The target is a HEPN domain-containing protein from unclassified Candidatus Omnitrophota, possibly a single domain of it.

Target sequence: MHAFTESEKWLQKASDCYDDADILIDYGKKQGPVKIIYYSAFSCAKALLTLHKIKAVKHSSVMSLFGKVLVKEKGLDKKFGRFLNETFNKRKNADYTTSPEEFSRNELKGLLKTSSDFIQVTREYIAQIKLLNACVIAKDKKTAGVS

Starting minibinder sequence: QKLTLRVPEGPYVYELHAEGDKATFLRRPANSTDEAKAERDPSDRDNKLKREDGDLYLVIKMFGKEERAKIKQ

Backbone model:
């Protein structure tokens, strides 16, 4: 129960960030939304890692463990690992200049679509784990030579 | 045999409806009691109930991989 609660808080933060970015893009902002989109993606990654009781604080650890556990081990589409890394780099590059890159509305809408997809698969994954737990996952492999 | 499971998650209540060897994954708005508003979730594919050696399992396809849970009866 506690793992779902904290994971769900991270997912809610991802959804709130998505909503904020969507509003700013509709308002015509061309650089600020990318930072917020990154935080939405980061929050999805945190939700999934938290669900698996993996505590990662640093951005680099979150990106590394997300790629290892969720993409490689669990089979999540690698486009979300790429998305997390790409938005991190776009945010970081903007922070080191007084003339940050502006992104077209089409580019921002594409990032927003991937952000929405990421939130949706994160939500579905949490729901599916809840369903498996509701079945009382108890299949214990006994090693006494029969199982 | 029939199994119906419901779990809330965010803006939805997710529902798994399993009958025979097939299972359907639906979602409906969490703020509605109208079950007719349930629709198939985009991730719904290849979910099933499976009986092996007298035990019943829920099998869910998650990211192209099977995950299983034994159903206690």
């Amino acid at each position: 129960m506690h793992a779902f609660t904290e994971s769900e808080k991270w997912l809610q933060k991802a959804s709130d960030c998505y909503d904020d970015a969507d509003i700013l893009i509709d308002y015509g902002k061309k650089q600020g939304p990318v930072k917020i989109i990154y935080y939405s993606a980061f929050s999805c990654a945190k939700a999934l890692l938290t669900l698996h009781k993996i505590k990662a604080v640093k951005h680099s650890s979150v990106m590394s463990l997300f790629g290892k556990v969720l993409v490689k081990e669990k089979g999540l589409d690698k486009k979300f690992g790429r998305f997390l890394n790409e938005t991190f780099n776009k945010r970081k590059n903007a922070d080191y200049t007084t003339s940050p890159e502006e992104f077209s509305r089409n580019e921002l809408k594409g990032l927003l679509k991937t952000s929405s997809d990421f939130i949706q698969v994160t939500r579905e994954y949490i729901a599916q784990i809840k369903l498996l737990n509701a079945c009382v996952i108890a299949k214990d492999k006994k090693t006494a030579g029969v199982s | 045999q029939k199994l119906t499971l419901r779990v809330p998650e965010g803006p939805y209540v997710y529902e798994l409806h399993a009958e025979g060897d097939k299972a359907t994954f639906l979602r409906r708005p969490a703020n509605s009691t109208d079950e007719a508003k349930a629709e198939r979730d985009p991730s719904d594919r290849d979910n099933k109930l499976k009986r092996e050696d007298g035990d019943l399992y829920l099998v869910i396809k998650m990211f192209g991989k099977e995950e299983r849970a034994k159903i206690k009866q």

All structures and effects described here are computed predictions, not measurements.

In round 1, with D to K at position 41 and I to M at position 71, the binder is predicted to form its complex much less readily. In the baseline (the best design so far), binder D41 lies against the like-charged target E124, and binder I71 against target C135. Lysine might seem to suit E124, but the variant has no reliable pose to explain the result. Both edits are dropped.

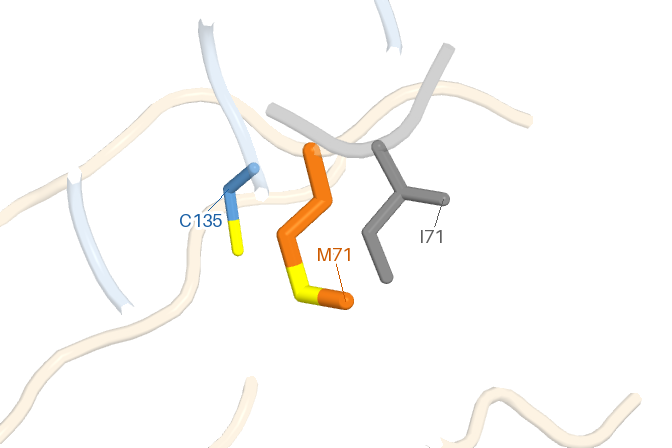
I to M at position 71 is shown near target C135, with old side chains gray, new ones orange and target residues blue. Only one of the repeated predictions is pictured each time, with dashes for its possible hydrogen bonds; the text goes by what most predictions agree on, which may be fewer bonds.

In round 2, predicted binding, given E to M at position 9 and L to F at position 58, falls sharply. On strand 1, binder M9 reaches target A127 but gives up the salt bridge to target K130. On strand 5, binder F58 keeps target C135 and loses L132. Either edit could be responsible, and the baseline stands.

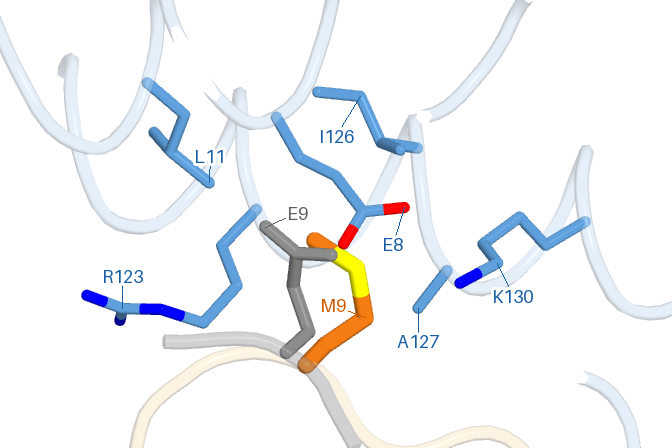
E to M at position 9 is shown with target E8, R123, I126, A127 and K130.

According to the prediction for round 3, the variant with L to Y at position 5 and R to F at position 68 binds far worse than the baseline. Binder Y5 retains target A134 and C135 but leaves L131, while position 68 only grazes the target with either side chain. Binder L58 also loses target C135, suggesting disturbed hydrophobic packing. Neither edit is kept.

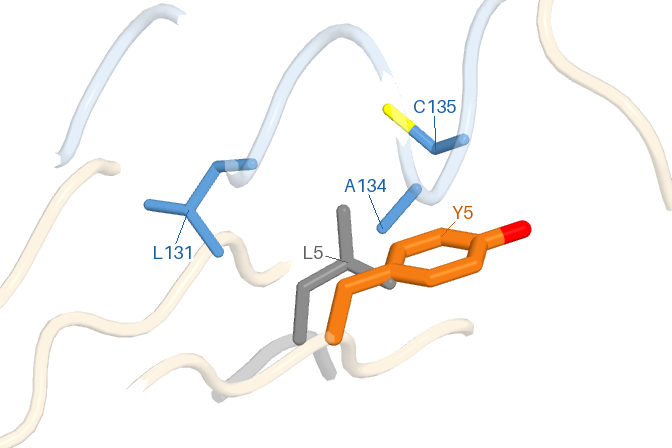
L to Y at position 5 is shown with target L131, A134 and C135.

In round 4, the variant with D to S at position 41 and D to G at position 46 is expected to associate more readily, and it becomes the baseline. Binder S41 replaces a like-charge pairing with a hydrogen bond to target E124, and binder Y14 now bonds to E124 too. Loop position 46 has no stable contact before or after, so relieved repulsion is the likelier explanation, though the edits are not separated.

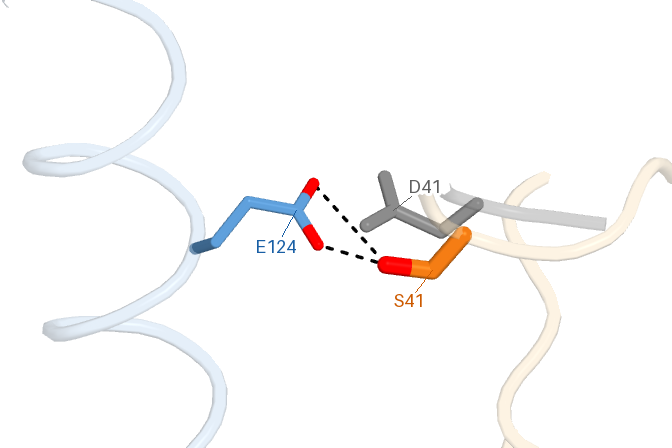
D to S at position 41 is shown with target E124.

For round 5, the model suggests that M to I at position 62 and K to R at position 72 leave affinity higher than before. Binder I62 keeps target Y125 and Q128 but loses I129, and position 72 loses target K139. Binder K65 gains a hydrogen bond to the backbone of target E73. The β-branched isoleucine may steady strand 5, but the contacts give no clear cause. Both edits are carried forward.

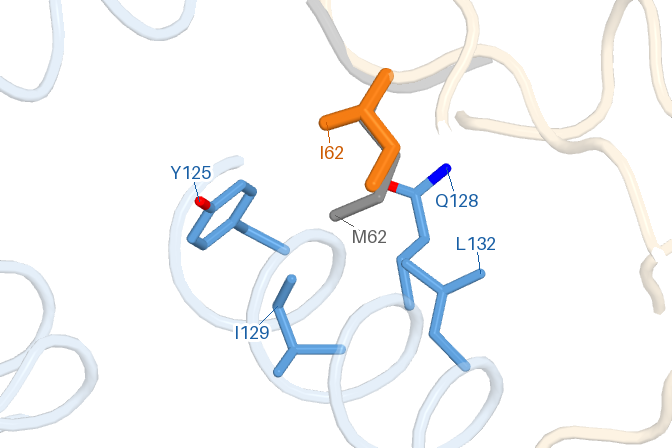
M to I at position 62 is shown with target Y125, Q128, I129 and L132.

In round 6, the variant with Q to S at position 1 and Q to N at position 73 is predicted to perform on par with the baseline. Neither end of the binder holds a lasting contact before or after, which fits the result. The baseline stands.

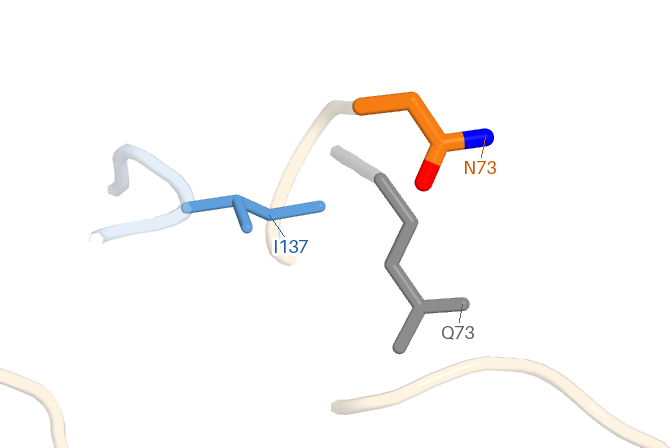
Q to N at position 73 is shown near target I137.

If the binder takes R to Y at position 6 and I to E at position 62, as in round 7, its complex is expected to form far less readily. Position 6 stays clear of the target. Binder E62 keeps target Y125 but loses Q128, and neighboring K61 loses its backbone hydrogen bond to that residue. A carboxylate probably suits this largely nonpolar patch poorly. Both edits are discarded.

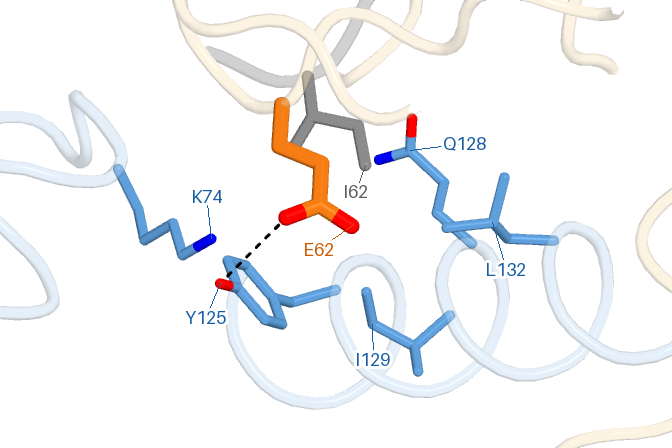
I to E at position 62 is shown with target Y125, Q128, I129 and L132.

In round 8, computed binding, given L to F at position 5 and L to M at position 58, stays about level. Binder M58 touches target C135 as leucine does. Binder F5 keeps target A134 and C135 and, like tyrosine, leaves L131, so that loss alone is unlikely to explain round 3. The baseline is unchanged.

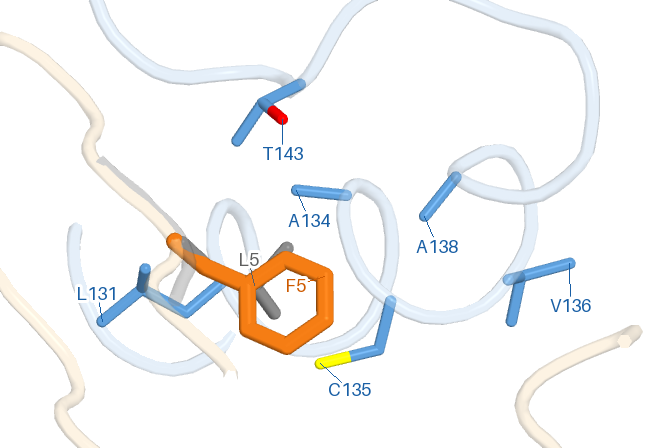
L to F at position 5 is shown with target L131, A134 and C135.

According to the prediction for round 9, the variant with P to F at position 8 and S to K at position 43 binds worse than the baseline. Binder F8 preserves the backbone hydrogen bond to target K130. Binder K43 rests against target E124 and Q128 but lacks serine's hydrogen bonds to E124, a plausible cost despite the complementary charge. Neither edit is adopted.

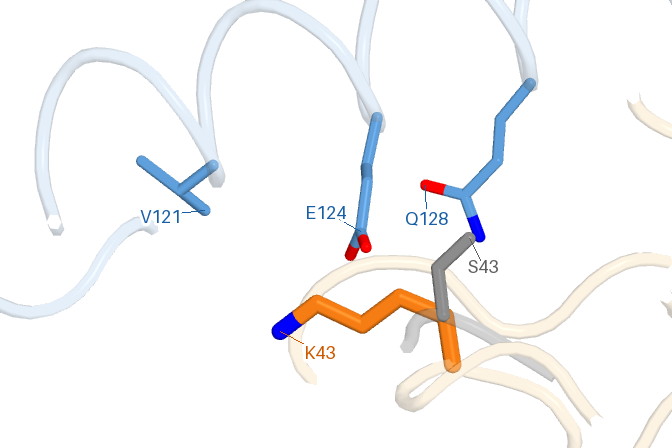
S to K at position 43 is shown with target V121, E124 and Q128.

In round 10, the variant with R to Q at position 6 and R to N at position 72 is expected to associate about as readily as the baseline. Position 6 still makes no stable contact. Binder N72 adds a hydrogen bond to the backbone of target V136, perhaps too peripheral to matter. Both arginines stay.

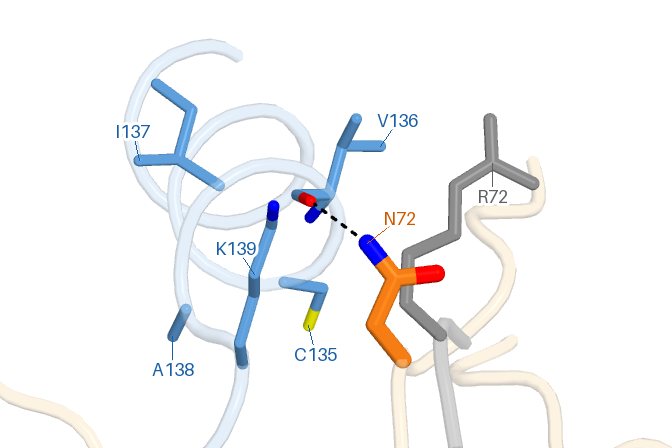
R to N at position 72 is shown with target C135, V136 and K139.

For round 11, the model suggests that S to D at position 43 and K to N at position 61 leave affinity lower than before. Binder D43 trades hydrogen bonding to target E124 for a like-charge pairing, and binder N61 lacks the backbone bond to target Q128. That bond also disappears in round 8 with little effect, which points toward position 43. The baseline holds.

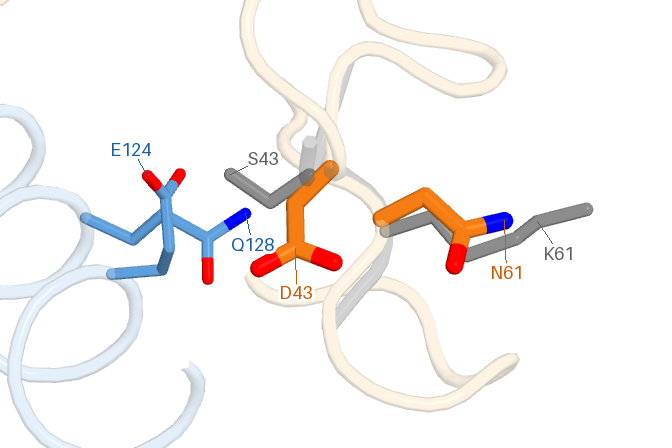
S to D at position 43 and K to N at position 61 are shown with target E124 and Q128.

In round 12, the variant with V to A at position 7 and S to D at position 41 is predicted to perform far worse than the baseline. Binder V7 sits against target K130 and L131, whereas alanine only brushes K130 and A134. Binder D41 loses the hydrogen bond to target E124, and the pose shifts. The starting design holds its pose with D41, so the smaller side chain at 7 probably contributes. Both edits are dropped.

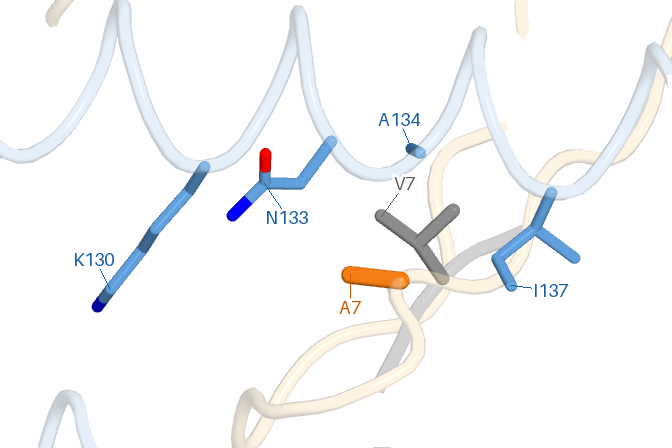
V to A at position 7 is shown with target K130 and A134, the old binder overlaid on the new pose.

If the binder takes L to M at position 58 and A to L at position 69, as in round 13, its complex is predicted to form much less readily. Binder M58 moves from target C135 to L132, which position 69 on strand 6 already touches, and binder L60's predecessor is not needed to fill that space. Methionine at 58 is tolerated in round 8, so crowding by the larger L69 is the likelier cause. The baseline stands.

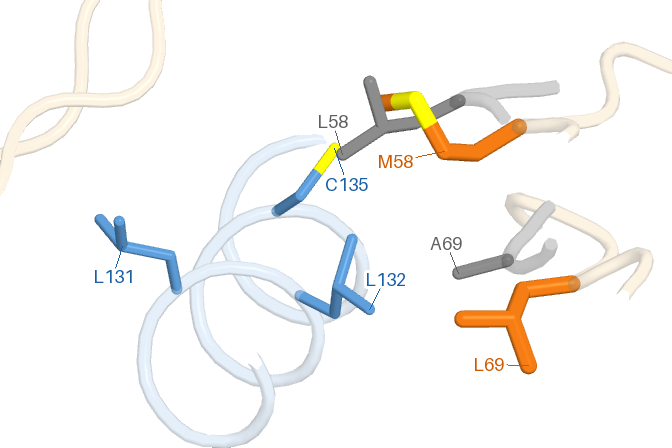
A to L at position 69 and L to M at position 58 are shown with target L131, L132 and C135.

In round 14, predicted binding, given I to L at position 60 and I to V at position 71, rises. Binder L60 still contacts target Q128 and L132, and binder V71 still meets target C135. Binder L58 regains target L132, so these small changes in shape may let the hydrophobic cluster settle better. The pair enters the baseline.

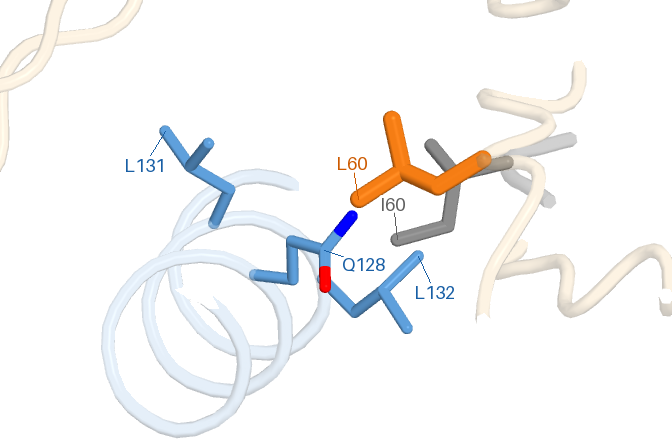
I to L at position 60 is shown with target Q128, L131 and L132.

According to the prediction for round 15, the variant with Y to V at position 14 and L to M at position 16 binds far worse than the baseline. On strand 2, binder Y14 spans target R123, E124 and A127 and hydrogen bonds to E124, while valine only skims A127 and L131. Binder M16 also loosens the contact with target L131. Both losses may matter, and neither edit is kept.

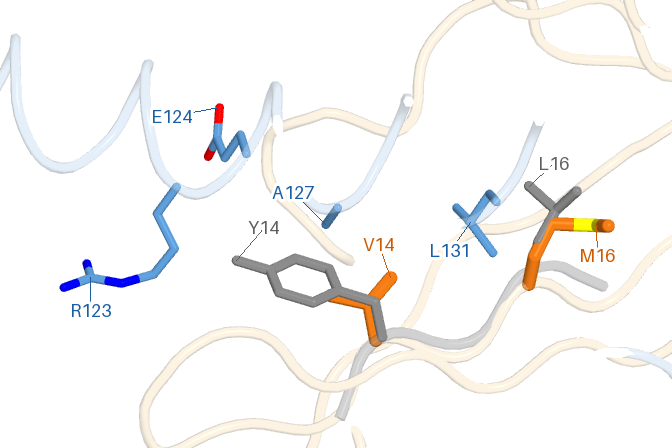
Y to V at position 14 and L to M at position 16 are shown with target R123, E124, A127 and L131.

In round 16, the variant with E to V at position 9 and F to L at position 25 is expected to associate more readily, and it becomes the baseline. Binder V9 gives up the salt bridge to target K130, escapes the like charge of target E8, and lies against R123, I126, A127 and K130. On strand 3, binder L25 keeps target L131 but releases Q128, which binder S43 and K61 now engage. The salt bridge thus appears dispensable, although neither edit can be credited alone.

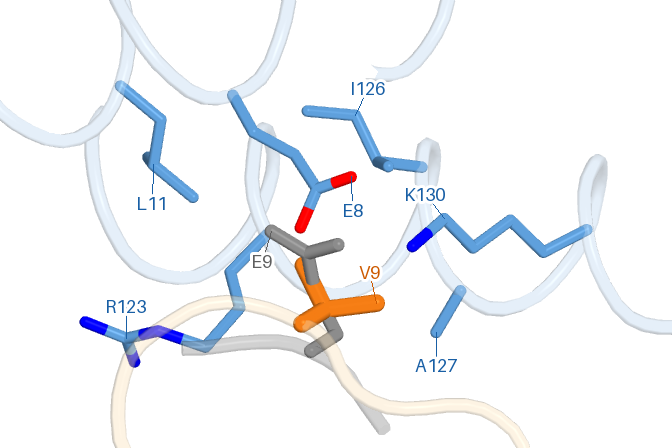
E to V at position 9 is shown with target E8, R123, I126, A127 and K130.

For round 17, the model suggests that R to A at position 6 and L to Y at position 60 leave affinity far lower than before. Position 6 has only glancing contacts either way. Binder Y60 adds target L131 to its contacts, while binder L5 and L25 both lose it, suggesting that the ring displaces its neighbors. Both edits are discarded.

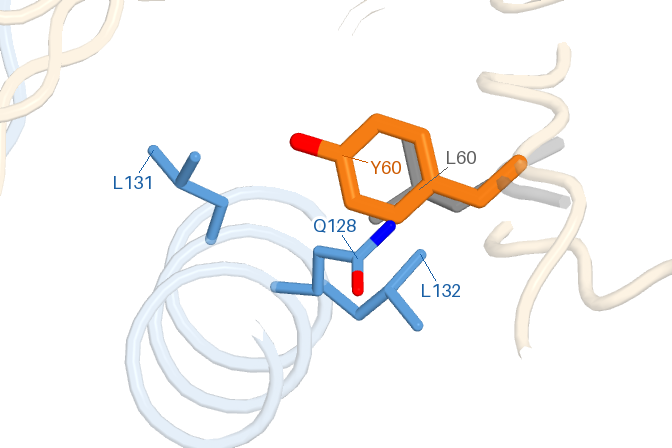
L to Y at position 60 is shown with target Q128, L131 and L132.

In round 18, the variant with T to V at position 4 and K to R at position 70 is predicted to perform on par with the baseline. Binder position 4 loses a faint contact with target A144, and position 70 only brushes target C135 and V136 with either side chain. The baseline stands.

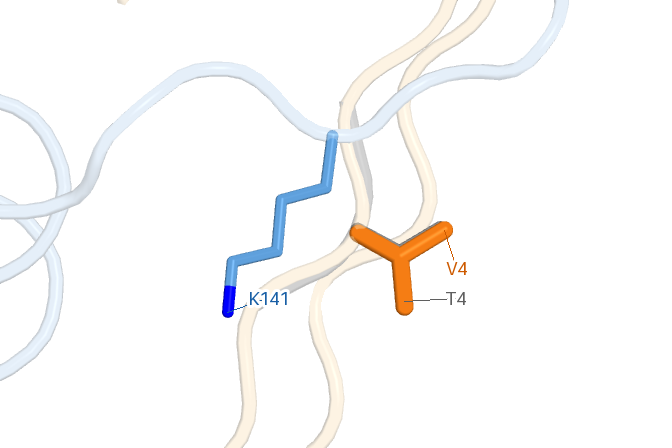
T to V at position 4 is shown near target K141.

The best design is that of round 16, with a confidently modelled interface and much stronger predicted binding than the start. It carries V9, L25, S41, G46, L60, I62, V71 and R72.

Final sequence: QKLTLRVPVGPYVYELHAEGDKATLLRRPANSTDEAKAERSPSDRGNKLKREDGDLYLVLKIFGKEERAKVRQ

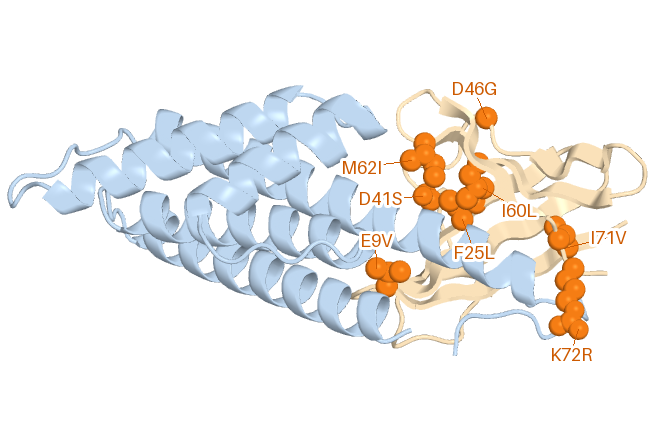
The final complex is shown with the target pale blue, the binder pale orange and side chains that differ from the start as orange spheres.

The predictions favor a binder that lays closely fitted hydrophobic side chains along the target helix running through R123 to C135. Binder L5, V7, L16 and L25 surround target L131, while binder L58, L60, A69 and V71 cover target L132 and C135. Variants with tyrosine at 60, leucine at 69 or alanine at 7 fare poorly, suggesting that size matters in both directions. Binder V9 supplies a compact nonpolar contact near target I126, and binder I62 and F63 cover target Y125, where an acidic residue at 62 appears unsuitable.

Around target E124, the predictions favor neutral hydrogen-bond donors: binder Y14, S41 and S43, supported by a salt bridge from R27. Aspartate and lysine at 41 or 43 both appear in poorer variants, while the binder's termini and positions 4 and 70 seem to matter little. Because every edit is tested in a pair, these preferences remain inferences.